Editing a minibinder against a CBS domain-containing protein

What does the binder have to cover? The target is a CBS domain-containing protein from Nitrospirota, and the surface in question combines the exposed edge of a strand, one face of a helix and some nearby loops. Much of it is greasy, with polar and charged groups around the rim. CBS domains are small regulatory modules, many of which bind adenosine-containing nucleotides.

The target's sequence: MREQALRGTAMRKNDLKMGAKPLRQTTALDLMERAVVFFKKETKCDAILSCMVNGNFGSVPVVDDEMRLIGIVSEYDLLDALLTGVDVTNLSAEEIMKHPHAVSIDCPALEIGRFIQQNHLIRLPVVDRDNRLVGMVARRDLLNGYLEELLGPSCF

The starting minibinder, 67 residues long: QSLKELYERRKRNFERLKSFPDSFYVYDSSDNDEEGDPYSKELVQKFLDKQEKKLEELKELYLASEQ

Structure prediction before any mutation:
């Protein structure tokens, strides 16, 4: 009786959520947050702190003039600077950033998960083949995808 | 801390964020903006508008608590 309303454009009940695919068939492109806040290398730490505190970001990527990923600034690094007596108020992003871990847009979801776990990360940048920033993937995005797989119905 | 003090602190943080207009960017890789300027001021302005809306909501809570 049902399914008659679906014969038109051959559109089945498509998976309505990002995680409707099994995780082993998803990639960074499927999981990533596409609206990403980022800094340029010359951004000053006063602005960095204000942005991260007001925007509630745990980490923010740093790029060059061509959108290539060159670093990451985290609350961890800012706290470390505070606790070791480094005055960061006049430093720039390039002076406080760390080497970025990143994954490609094609990176399989389970590989991302292993990388996040092995490196104790909360989130990491996603880059294209030219190392340009295109998104961020959080540990939570992987777990949300897993939850969707467990609870979401497949099309018959 | 009172809601007034919280509001005043968040307002200062927001004004500081606005005073560094080149301090951050927002990139959106969605299909509608893929060919667009990665340094688009529209996305930065959308982010700032959202933060301002949160500030107005907090102000309303503070003013309600004063009645």
């Amino acid at each position: 009786m049902r399914e008659q309303a679906l014969r038109g454009t051959a559109m089945r009940k498509n998976d309505l959520k990002m995680g409707a695919k099994p995780l082993r068939q998803t990639t960074a492109l499927d999981l990533m947050e596409r609206a990403v806040v980022f800094f340029k290398k010359e951004t000053k730490c006063d602005a960095i702190l204000s942005c991260m505190v007001n925007g509630n970001f745990g980490s923010v990527p740093v790029v060059d003039d061509e959108m290539r990923l060159i670093g990451i600034v985290s609350e961890y690094d800012l706290l470390d600077a505070l606790l070791t007596g480094v005055d960061v108020t006049n430093l720039s992003a390039e002076e406080i950033m760390k080497h970025p871990h990143a994954v490609s847009i094609d990176c399989p979801a389970l590989e991302i998960g292993r990388f996040i776990q092995q490196n104790h990360l909360i989130r990491l940048p996603v880059v294209d083949r030219d190392n340009r920033l295109v998104g961020m993937v959080a540990r939570r995005d992987l777990l949300n995808g897993y939850l969707e797989e467990l609870l979401g119905p497949s099309c018959f | 801390q009172s809601l007034k003090e919280l509001y005043e602190r968040r307002k200062r943080n927001f004004e500081r964020l606005k005073s560094f207009p080149d301090s951050f960017y927002v990139y959106d890789s969605s299909d509608n903006d893929e060919e667009g300027d990665p340094y688009s001021k529209e996305l930065v302005q959308k982010f700032l508008d959202k933060q301002e809306k949160k500030l107005e909501e907090l102000k309303e809570l503070y003013l309600a608590s004063e009645q």

On the target, the strand runs from Ala35 to Lys40, the helix offers Ala47 to Gly55, and the loops include Arg34, Asn56, Phe57 and Asp64 to Met67. Poses and outcomes alike are computed, not measured: each change in binding reflects how a structure prediction model rates that variant's interface. The start has no pose reliable enough to read contacts from. Each trial edits the incumbent, meaning the best design so far, and the start is the first incumbent.

1. What if two loop serines of the binder become acidic, through S23D and S29E? Neither serine has a readable contact in the start. The pair is predicted to bind worse, so the start remains the incumbent. The variant has no reliable pose either, so contacts cannot explain the result.

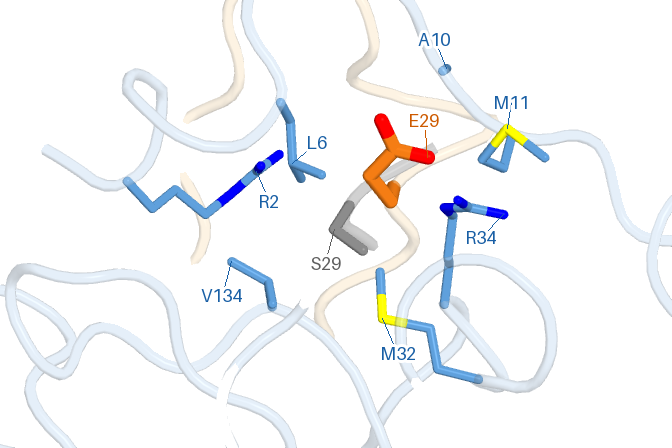
Close-up of S29E, with the old side chain in gray, the new one in orange and target residues Arg2, Leu6, Ala10, Met11, Met32, Arg34 and Val134 in blue. Here and below, any dashes link polar atoms that lie close in one sampled model; a bond that most other predictions lack is treated as absent in the text.

2. Does the binder need the hydroxyls of its first strand? This trial combines Y25F and Y27F on that strand with R16Q on helix 1 and Q51N on helix 2. What the old residues touch is still unknown. Together the edits are computed to be unfavorable, and the incumbent stays. With no dependable pose before or after, the cause stays open.

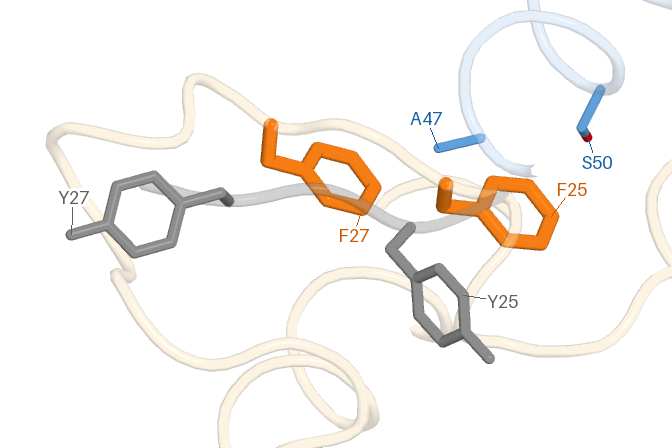
Close-up of Y27F and Y25F, with the old binder laid onto the new pose and target residues Ala47 and Ser50 drawn.

3. What if the aromatic side chains at two other positions change, with Y39F in a loop and F47I on helix 2? The old contacts cannot be read. This pair is predicted to bind better and becomes the incumbent. A readable pose now appears: Phe39 packs against the target's Phe38, Lys40, Asp65 and Met67, while Ile47 only grazes Val37 and Phe57. Losing a polar hydroxyl may suit the greasy part of the pocket around position 39, though the trial cannot separate the two edits.

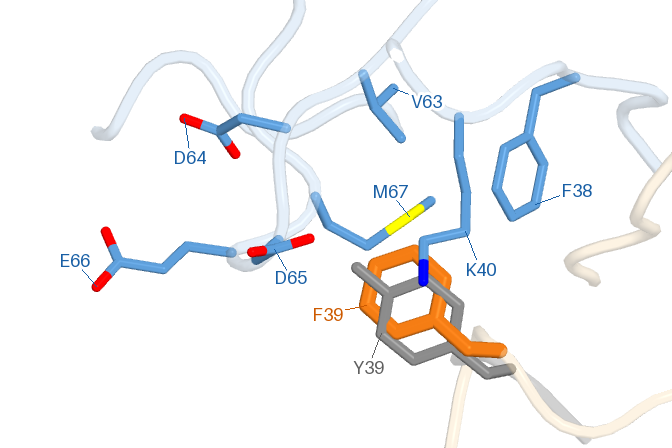
Close-up of Y39F with target residues Phe38, Lys40, Val63, Asp64, Asp65, Glu66 and Met67.

4. Can helix 1 take a larger greasy residue while the loop takes a charge? The edits are L17F and F39K. Leu17 rests on the target's Asn54 and Gly55, and Phe39 fills the pocket just described. The combination is computed to be unfavorable, so the incumbent is kept. Neither new residue has a reliable contact. Lysine is a poor chemical match for Phe38 and Met67, which may contribute, but L17F could matter too.

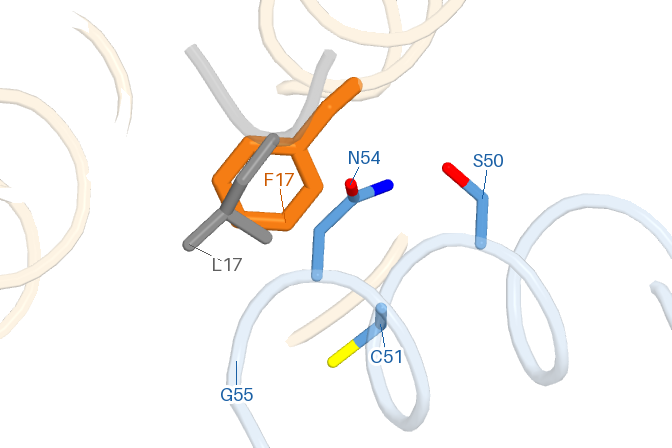
Close-up of L17F with target residues Ser50, Cys51, Asn54 and Gly55.

5. What do F39Y and I47F do when joined by N13Q on helix 1 and D33N in a loop? The first two restore the starting residues. Asn13 touches the target's Asn54, Asp33 has no steady contact, and Phe39 and Ile47 sit as before. The set is predicted to bind worse, and the incumbent holds. The pose is no longer dependable. Undoing the earlier favorable pair is a plausible reason, but four edits came together.

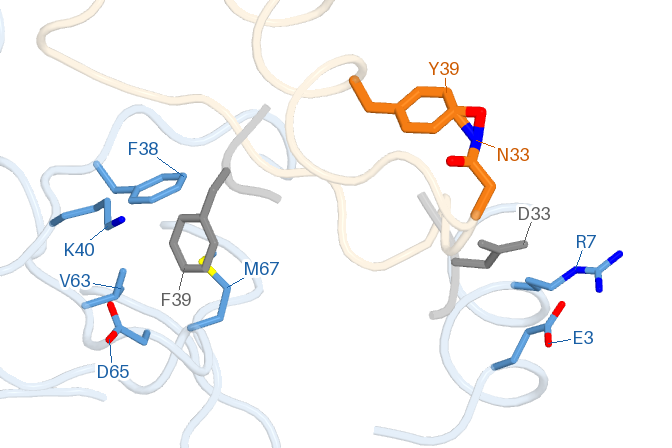
Close-up of F39Y and D33N, with the variant laid onto the earlier design's pose and target residues Glu3, Arg7, Phe38, Lys40, Val63, Asp65 and Met67 drawn.

6. How does the interface respond to N13Y on helix 1 plus S23I, P38I and F39Q in the loops? Asn13 meets the target's Asn54, Ser23 meets Ala47, Pro38 meets Met67, and Phe39 covers Phe38, Lys40, Asp65 and Met67. This variant, too, is computed to be unfavorable, leaving the incumbent in place. No contact can be read with confidence afterward. Polar glutamine probably suits the greasy part of the pocket less well than phenylalanine, but the other edits may share the blame.

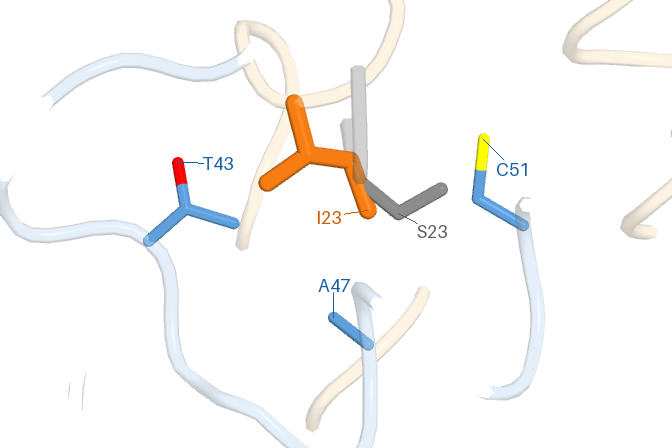
Close-up of S23I with target residues Thr43, Ala47 and Cys51.

7. What does a large aromatic do on helix 2, with I47W as the only edit? Ile47 makes only light contact with the target's Val37 and Phe57. The edit is predicted to bind better and is carried forward as the new incumbent. Trp47 packs firmly against the same two residues. Its broad aromatic surface probably covers them more fully, and here the gain belongs to one edit.

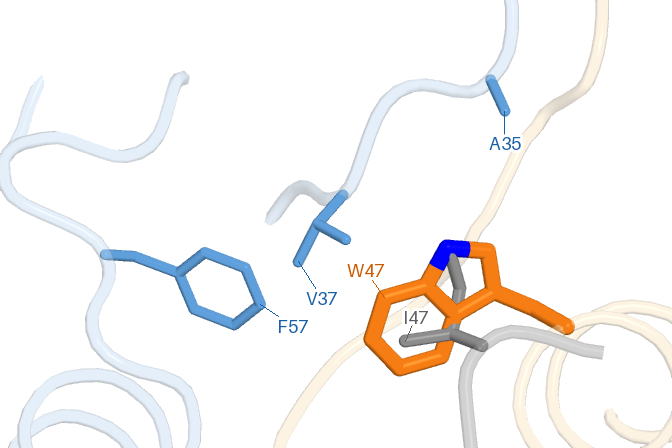
Close-up of I47W with target residues Ala35, Val37 and Phe57.

8. Would an acid beside a target arginine help, with S29E made alone? Ser29, in a loop, pairs backbone to backbone with the target's Arg34, and its side chain hydrogen-bonds to the backbone of Val134, which it also touches. The edit is predicted to bind about as well as before, so the incumbent does not change. Glu29 forms a salt bridge with Arg34, and the binder's Tyr27 gains contact with Val134. The serine's listed contacts are gone, as is Ser30's contact with Arg34. The new charge attraction may simply offset these losses.

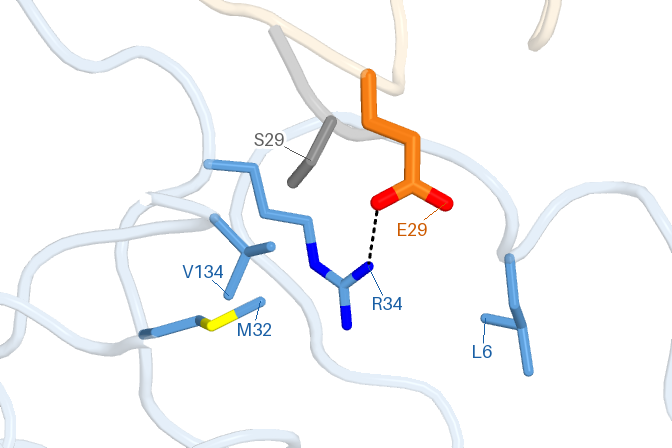
Close-up of S29E with target residues Leu6, Met32, Arg34 and Val134.

9. Can four contact positions change size together? The edits are R16Y on helix 1, S30W and P38I in loops, and W47F on helix 2. On the target, Arg16 touches Asn54, Ser30 touches Arg34, Pro38 touches Met67, and Trp47 covers Val37 and Phe57. The combination is predicted to bind much worse, and the incumbent remains. No reliable pose survives. Phenylalanine offers less surface than tryptophan at position 47, which may be part of the cause, but nothing here isolates it.

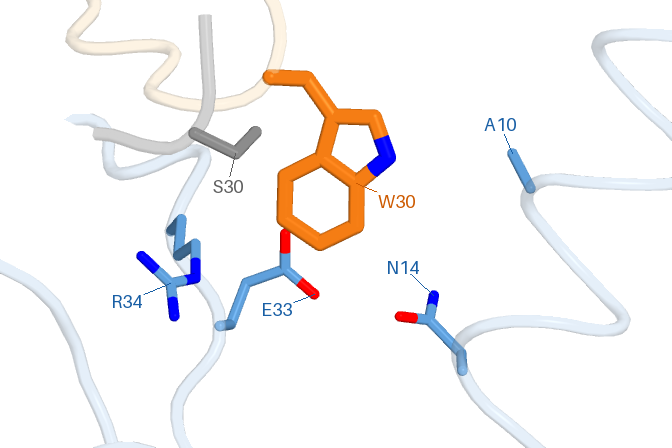
Close-up of S30W with target residues Ala10, Asn14, Glu33 and Arg34.

10. What if two polar residues turn greasy, through S23I in a loop and D28M on the strand? Ser23 touches the target's Ala47, and Asp28 touches Ala35. The pair is computed to be strongly unfavorable, so the incumbent is retained. The new residues have no dependable contacts, and the old ones do not explain so large a drop.

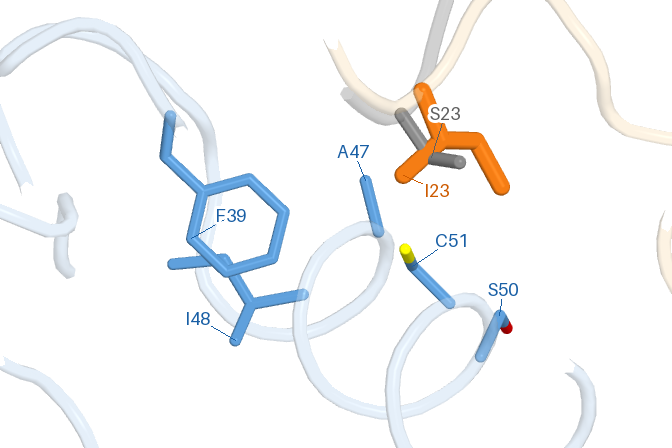
Close-up of S23I with target residues Phe39, Ala47, Ile48, Ser50 and Cys51.

11. Can charged side chains replace greasy or aromatic ones, as in L17E and Y27R? Leu17, on helix 1, now packs on the target's Cys51. Tyr27, on the strand, pairs backbone to backbone with Val36 and covers Phe38 and Met67. The variant is predicted to bind worse, and the incumbent stands. Glu17 touches Gly55 instead of Cys51; Arg27 keeps the backbone pairing and Met67 but loses Phe38. Elsewhere Phe20 gains Asn54 as Asn13 loses it. Charged groups are probably poorer partners for this greasy surface, though the edits' shares are unknown.

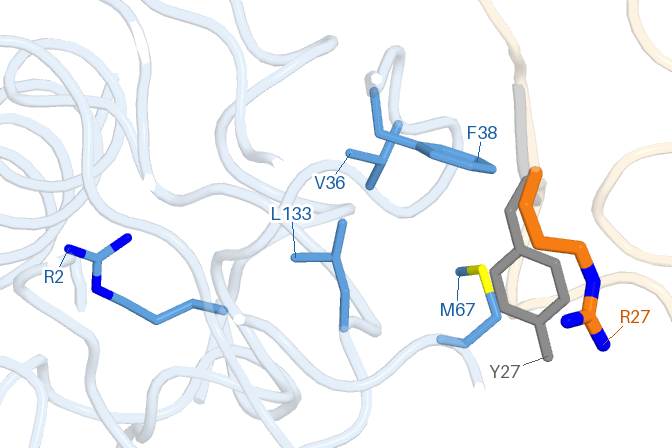
Close-up of Y27R with target residues Arg2, Val36, Phe38, Met67 and Leu133.

12. What follows from subtler changes in shape and polarity: R16L, F24Y, V26I and P38V? On the target, Arg16 touches Asn54, Phe24 packs on Val37, Phe39 and Cys51, Val26 brushes Val36, Val37 and Phe38, and Pro38 touches Met67. Together the edits are computed to be unfavorable, and the incumbent is unchanged. The pose shifts. Leu16 and Val38 make only light contacts, Tyr24 loses Phe39, and Ile26 touches what valine did. Leu17 and Phe20 gain contacts, but Asn13 loses Asn54 and Trp47 loses both Val37 and Phe57. That last loss of aromatic contact may weigh most.

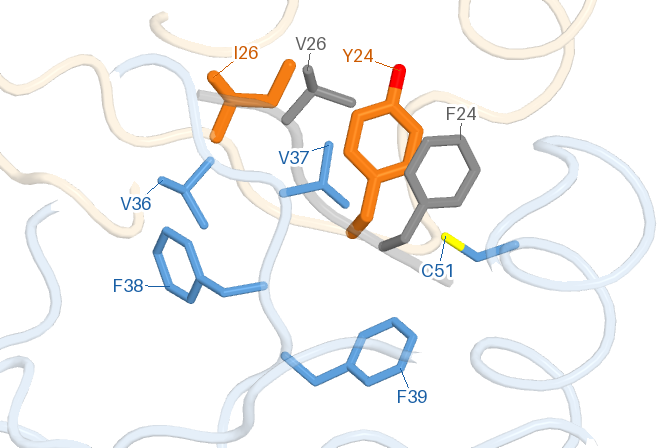
Close-up of F24Y and V26I with target residues Val36, Val37, Phe38, Phe39 and Cys51.

13. How do L17N on helix 1 and S30Y in a loop behave together? Leu17 packs on the target's Cys51 and Ser30 on Arg34. The pair is predicted to bind much worse, and the incumbent is kept. The pose is no longer reliable. Asparagine is more polar than leucine and may pair less well with Cys51, but S30Y could be equally to blame.

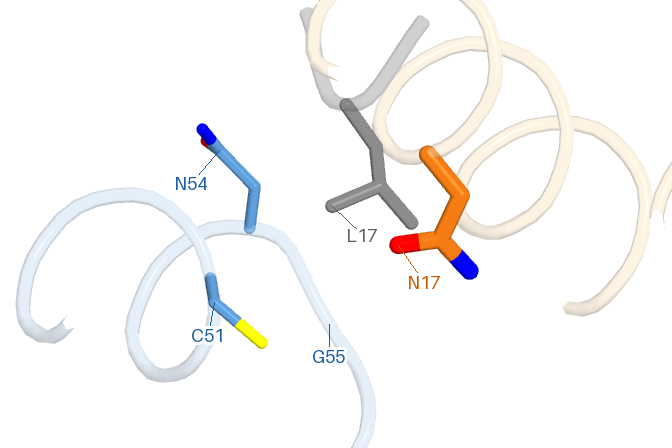
Close-up of L17N with target residues Cys51, Asn54 and Gly55.

14. Does adding a hydroxyl matter at the loop position changed by F20Y? Phe20 lightly touches the target's Ser50. Predicted binding is essentially the same, so the incumbent stays. Tyr20 makes the same light contact, and a residue touching so little probably has little influence.

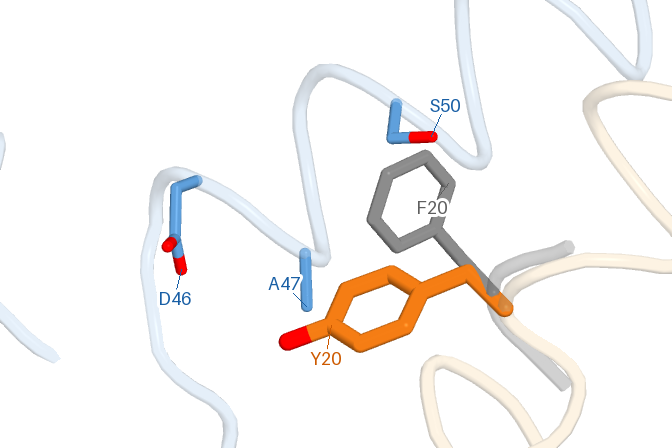
Close-up of F20Y with target residues Asp46, Ala47 and Ser50.

15. Can a polar, non-aromatic side chain serve on the strand, with Y27Q joined by E34D in a loop? Tyr27 pairs with the backbone of the target's Val36 and covers Phe38 and Met67, while Glu34 has no steady contact. The result is computed to be unfavorable, leaving the incumbent as it was. Gln27 keeps the pairing and Phe38, and its side chain hydrogen-bonds to the backbone of Leu133, but Met67 is lost. Leu17 and Phe20 gain contacts, while Asn13 and Arg16 lose Asn54. The new hydrogen bond may not repay the missing aromatic surface.

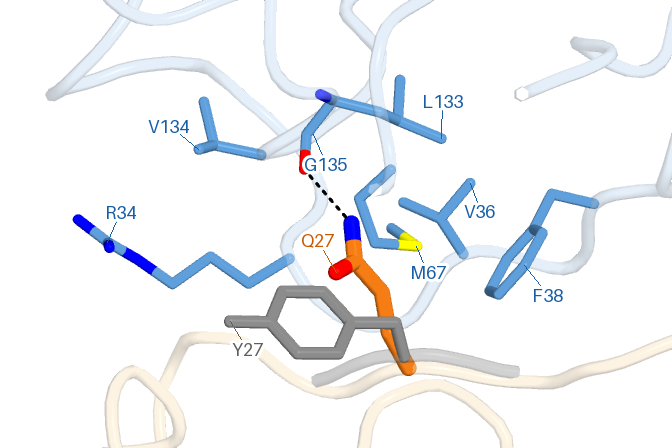
Close-up of Y27Q with target residues Arg34, Val36, Phe38, Met67, Leu133, Val134 and Gly135.

16. What do four polar or terminal changes do together: Q1M, N13Q, S23D and S30D? Gln1 has no steady contact; Asn13 touches the target's Asn54, Ser23 touches Ala47 and Ser30 touches Arg34. The set is predicted to bind much better and becomes the incumbent. Gln13 keeps Asn54 and adds a hydrogen bond to Asn56, Asp23 keeps Ala47, Asp30 touches Arg34 more lightly, and Leu17 gains Asn54. Glutamine's extra length may help it reach Asn56, but the gain cannot be assigned to any one edit.

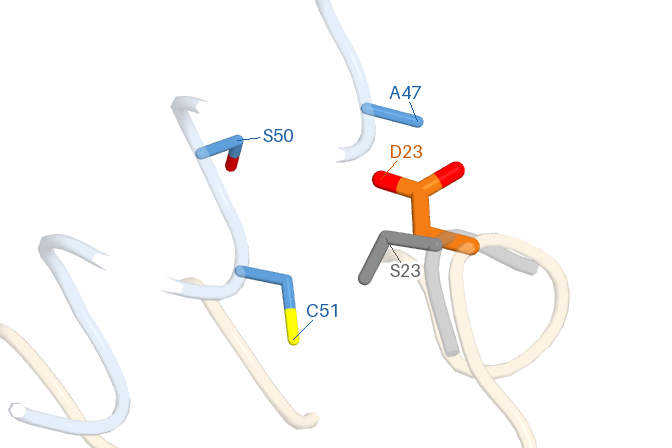
Close-up of S23D with target residues Ala47, Ser50 and Cys51.

17. What if the loop aromatic regains its hydroxyl while helix 2 loses a greasy residue, through F39Y and L43S? Phe39 now packs on the target's Phe38, Lys40, Val63, Asp65 and Met67; Leu43 has no steady contact. The pair is predicted to bind worse, so the incumbent is not replaced. Tyr39 hydrogen-bonds through its side chain to the backbone of Asp64 but keeps only Phe38 and Lys40 as packing partners. The polar gain may not cover the lost greasy contact, though L43S is not ruled out.

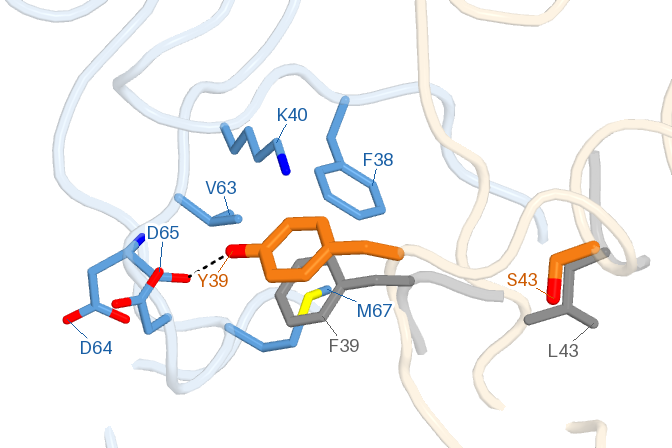
Close-up of F39Y and L43S with target residues Phe38, Lys40, Val63, Asp64, Asp65 and Met67.

18. Can histidine stand in for a strand tyrosine, with Y25H alongside R10Q on helix 1? Tyr25 pairs backbone to backbone with the target's Phe38 and covers Phe38 and Lys40; Arg10 only grazes Asn56. This combination is computed to be unfavorable, and the incumbent remains. His25 keeps every listed contact, whereas Gln10 has none. On helix 1, the backbones of Gln13 and Leu17 gain hydrogen bonds to Asn54 and Ser50, and Leu17 also packs on Ser50. Gln13 loses its packing on Asn54 and its bond to Asn56, and Arg16 loses Asn54. Those lost polar contacts may outweigh the gains.

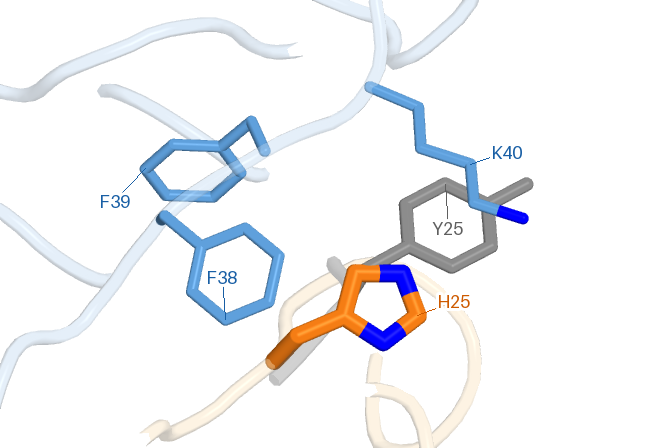
Close-up of Y25H with target residues Phe38, Phe39 and Lys40.

19. What does F39Y do entirely by itself? Phe39 has the same five target partners as two trials earlier. The edit is predicted to bind worse, and the incumbent is retained. Tyr39 still packs on Phe38, Lys40 and Met67, and its side chain hydrogen-bonds to the backbone of Asp64, Asp65 and Met67, but its packing on Val63 and Asp65 is gone. The added polarity probably costs more than those bonds return.

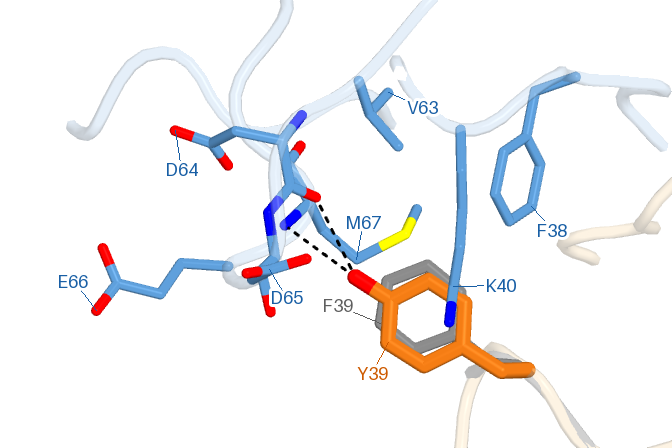
Close-up of F39Y with target residues Phe38, Lys40, Val63, Asp64, Asp65, Glu66 and Met67.

Which design stands at the end? It is the incumbent set by Q1M, N13Q, S23D and S30D, which also carries Y39F and tryptophan at position 47. It is predicted to bind much better than the start.

The final design: MSLKELYERRKRQFERLKSFPDDFYVYDSDDNDEEGDPFSKELVQKWLDKQEKKLEELKELYLASEQ

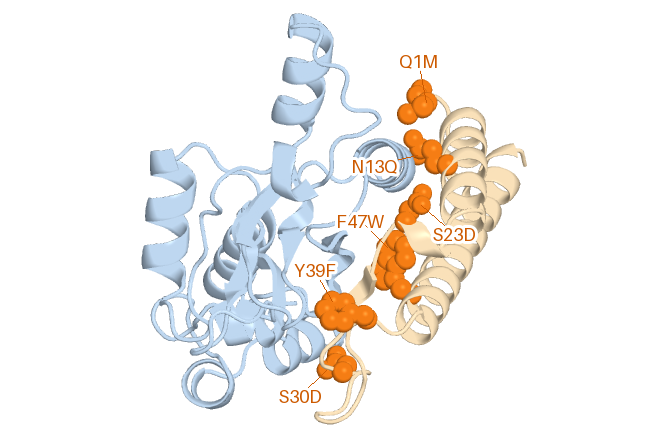
The whole final complex, with the target pale blue, the binder pale orange and the side chains that differ from the start shown as orange spheres.

What does this target want from a binder? The predictions favor a greasy, aromatic core. The clearest evidence is at two positions tested alone. Position 39 favors phenylalanine over tyrosine against Phe38, Val63 and Met67, and lysine and glutamine appear there only in unfavorable sets. Position 47 favors tryptophan over isoleucine, to cover Val37 and Phe57.

Which other positions carry the interface? Tyr25 and Tyr27 pair with the target's strand and add aromatic contact, and Phe24 packs beside them. Leu17 meets Cys51, Asn54 and Gly55. Replacements at these four positions appear only in unfavorable combinations, so keeping the residues is sensible but not proven necessary.

Where do polar groups fit? They suit the rim: Gln13 reaches Asn54 and Asn56, Arg16 also meets Asn54, and Asp23 sits by Ala47. Asp23 and Gln13 each appear in both favorable and unfavorable sets, so their own value is unsettled. Position 29 accepts serine or glutamate about equally, and position 20 accepts phenylalanine or tyrosine.

What is best avoided? The predictions advise against polar or charged side chains in the pocket of position 39, and against giving up broad aromatic cover at position 47. More tentatively, they caution against isoleucine at position 23, bulky aromatics at position 30 and replacements for Pro38, all of which were tried only alongside other edits.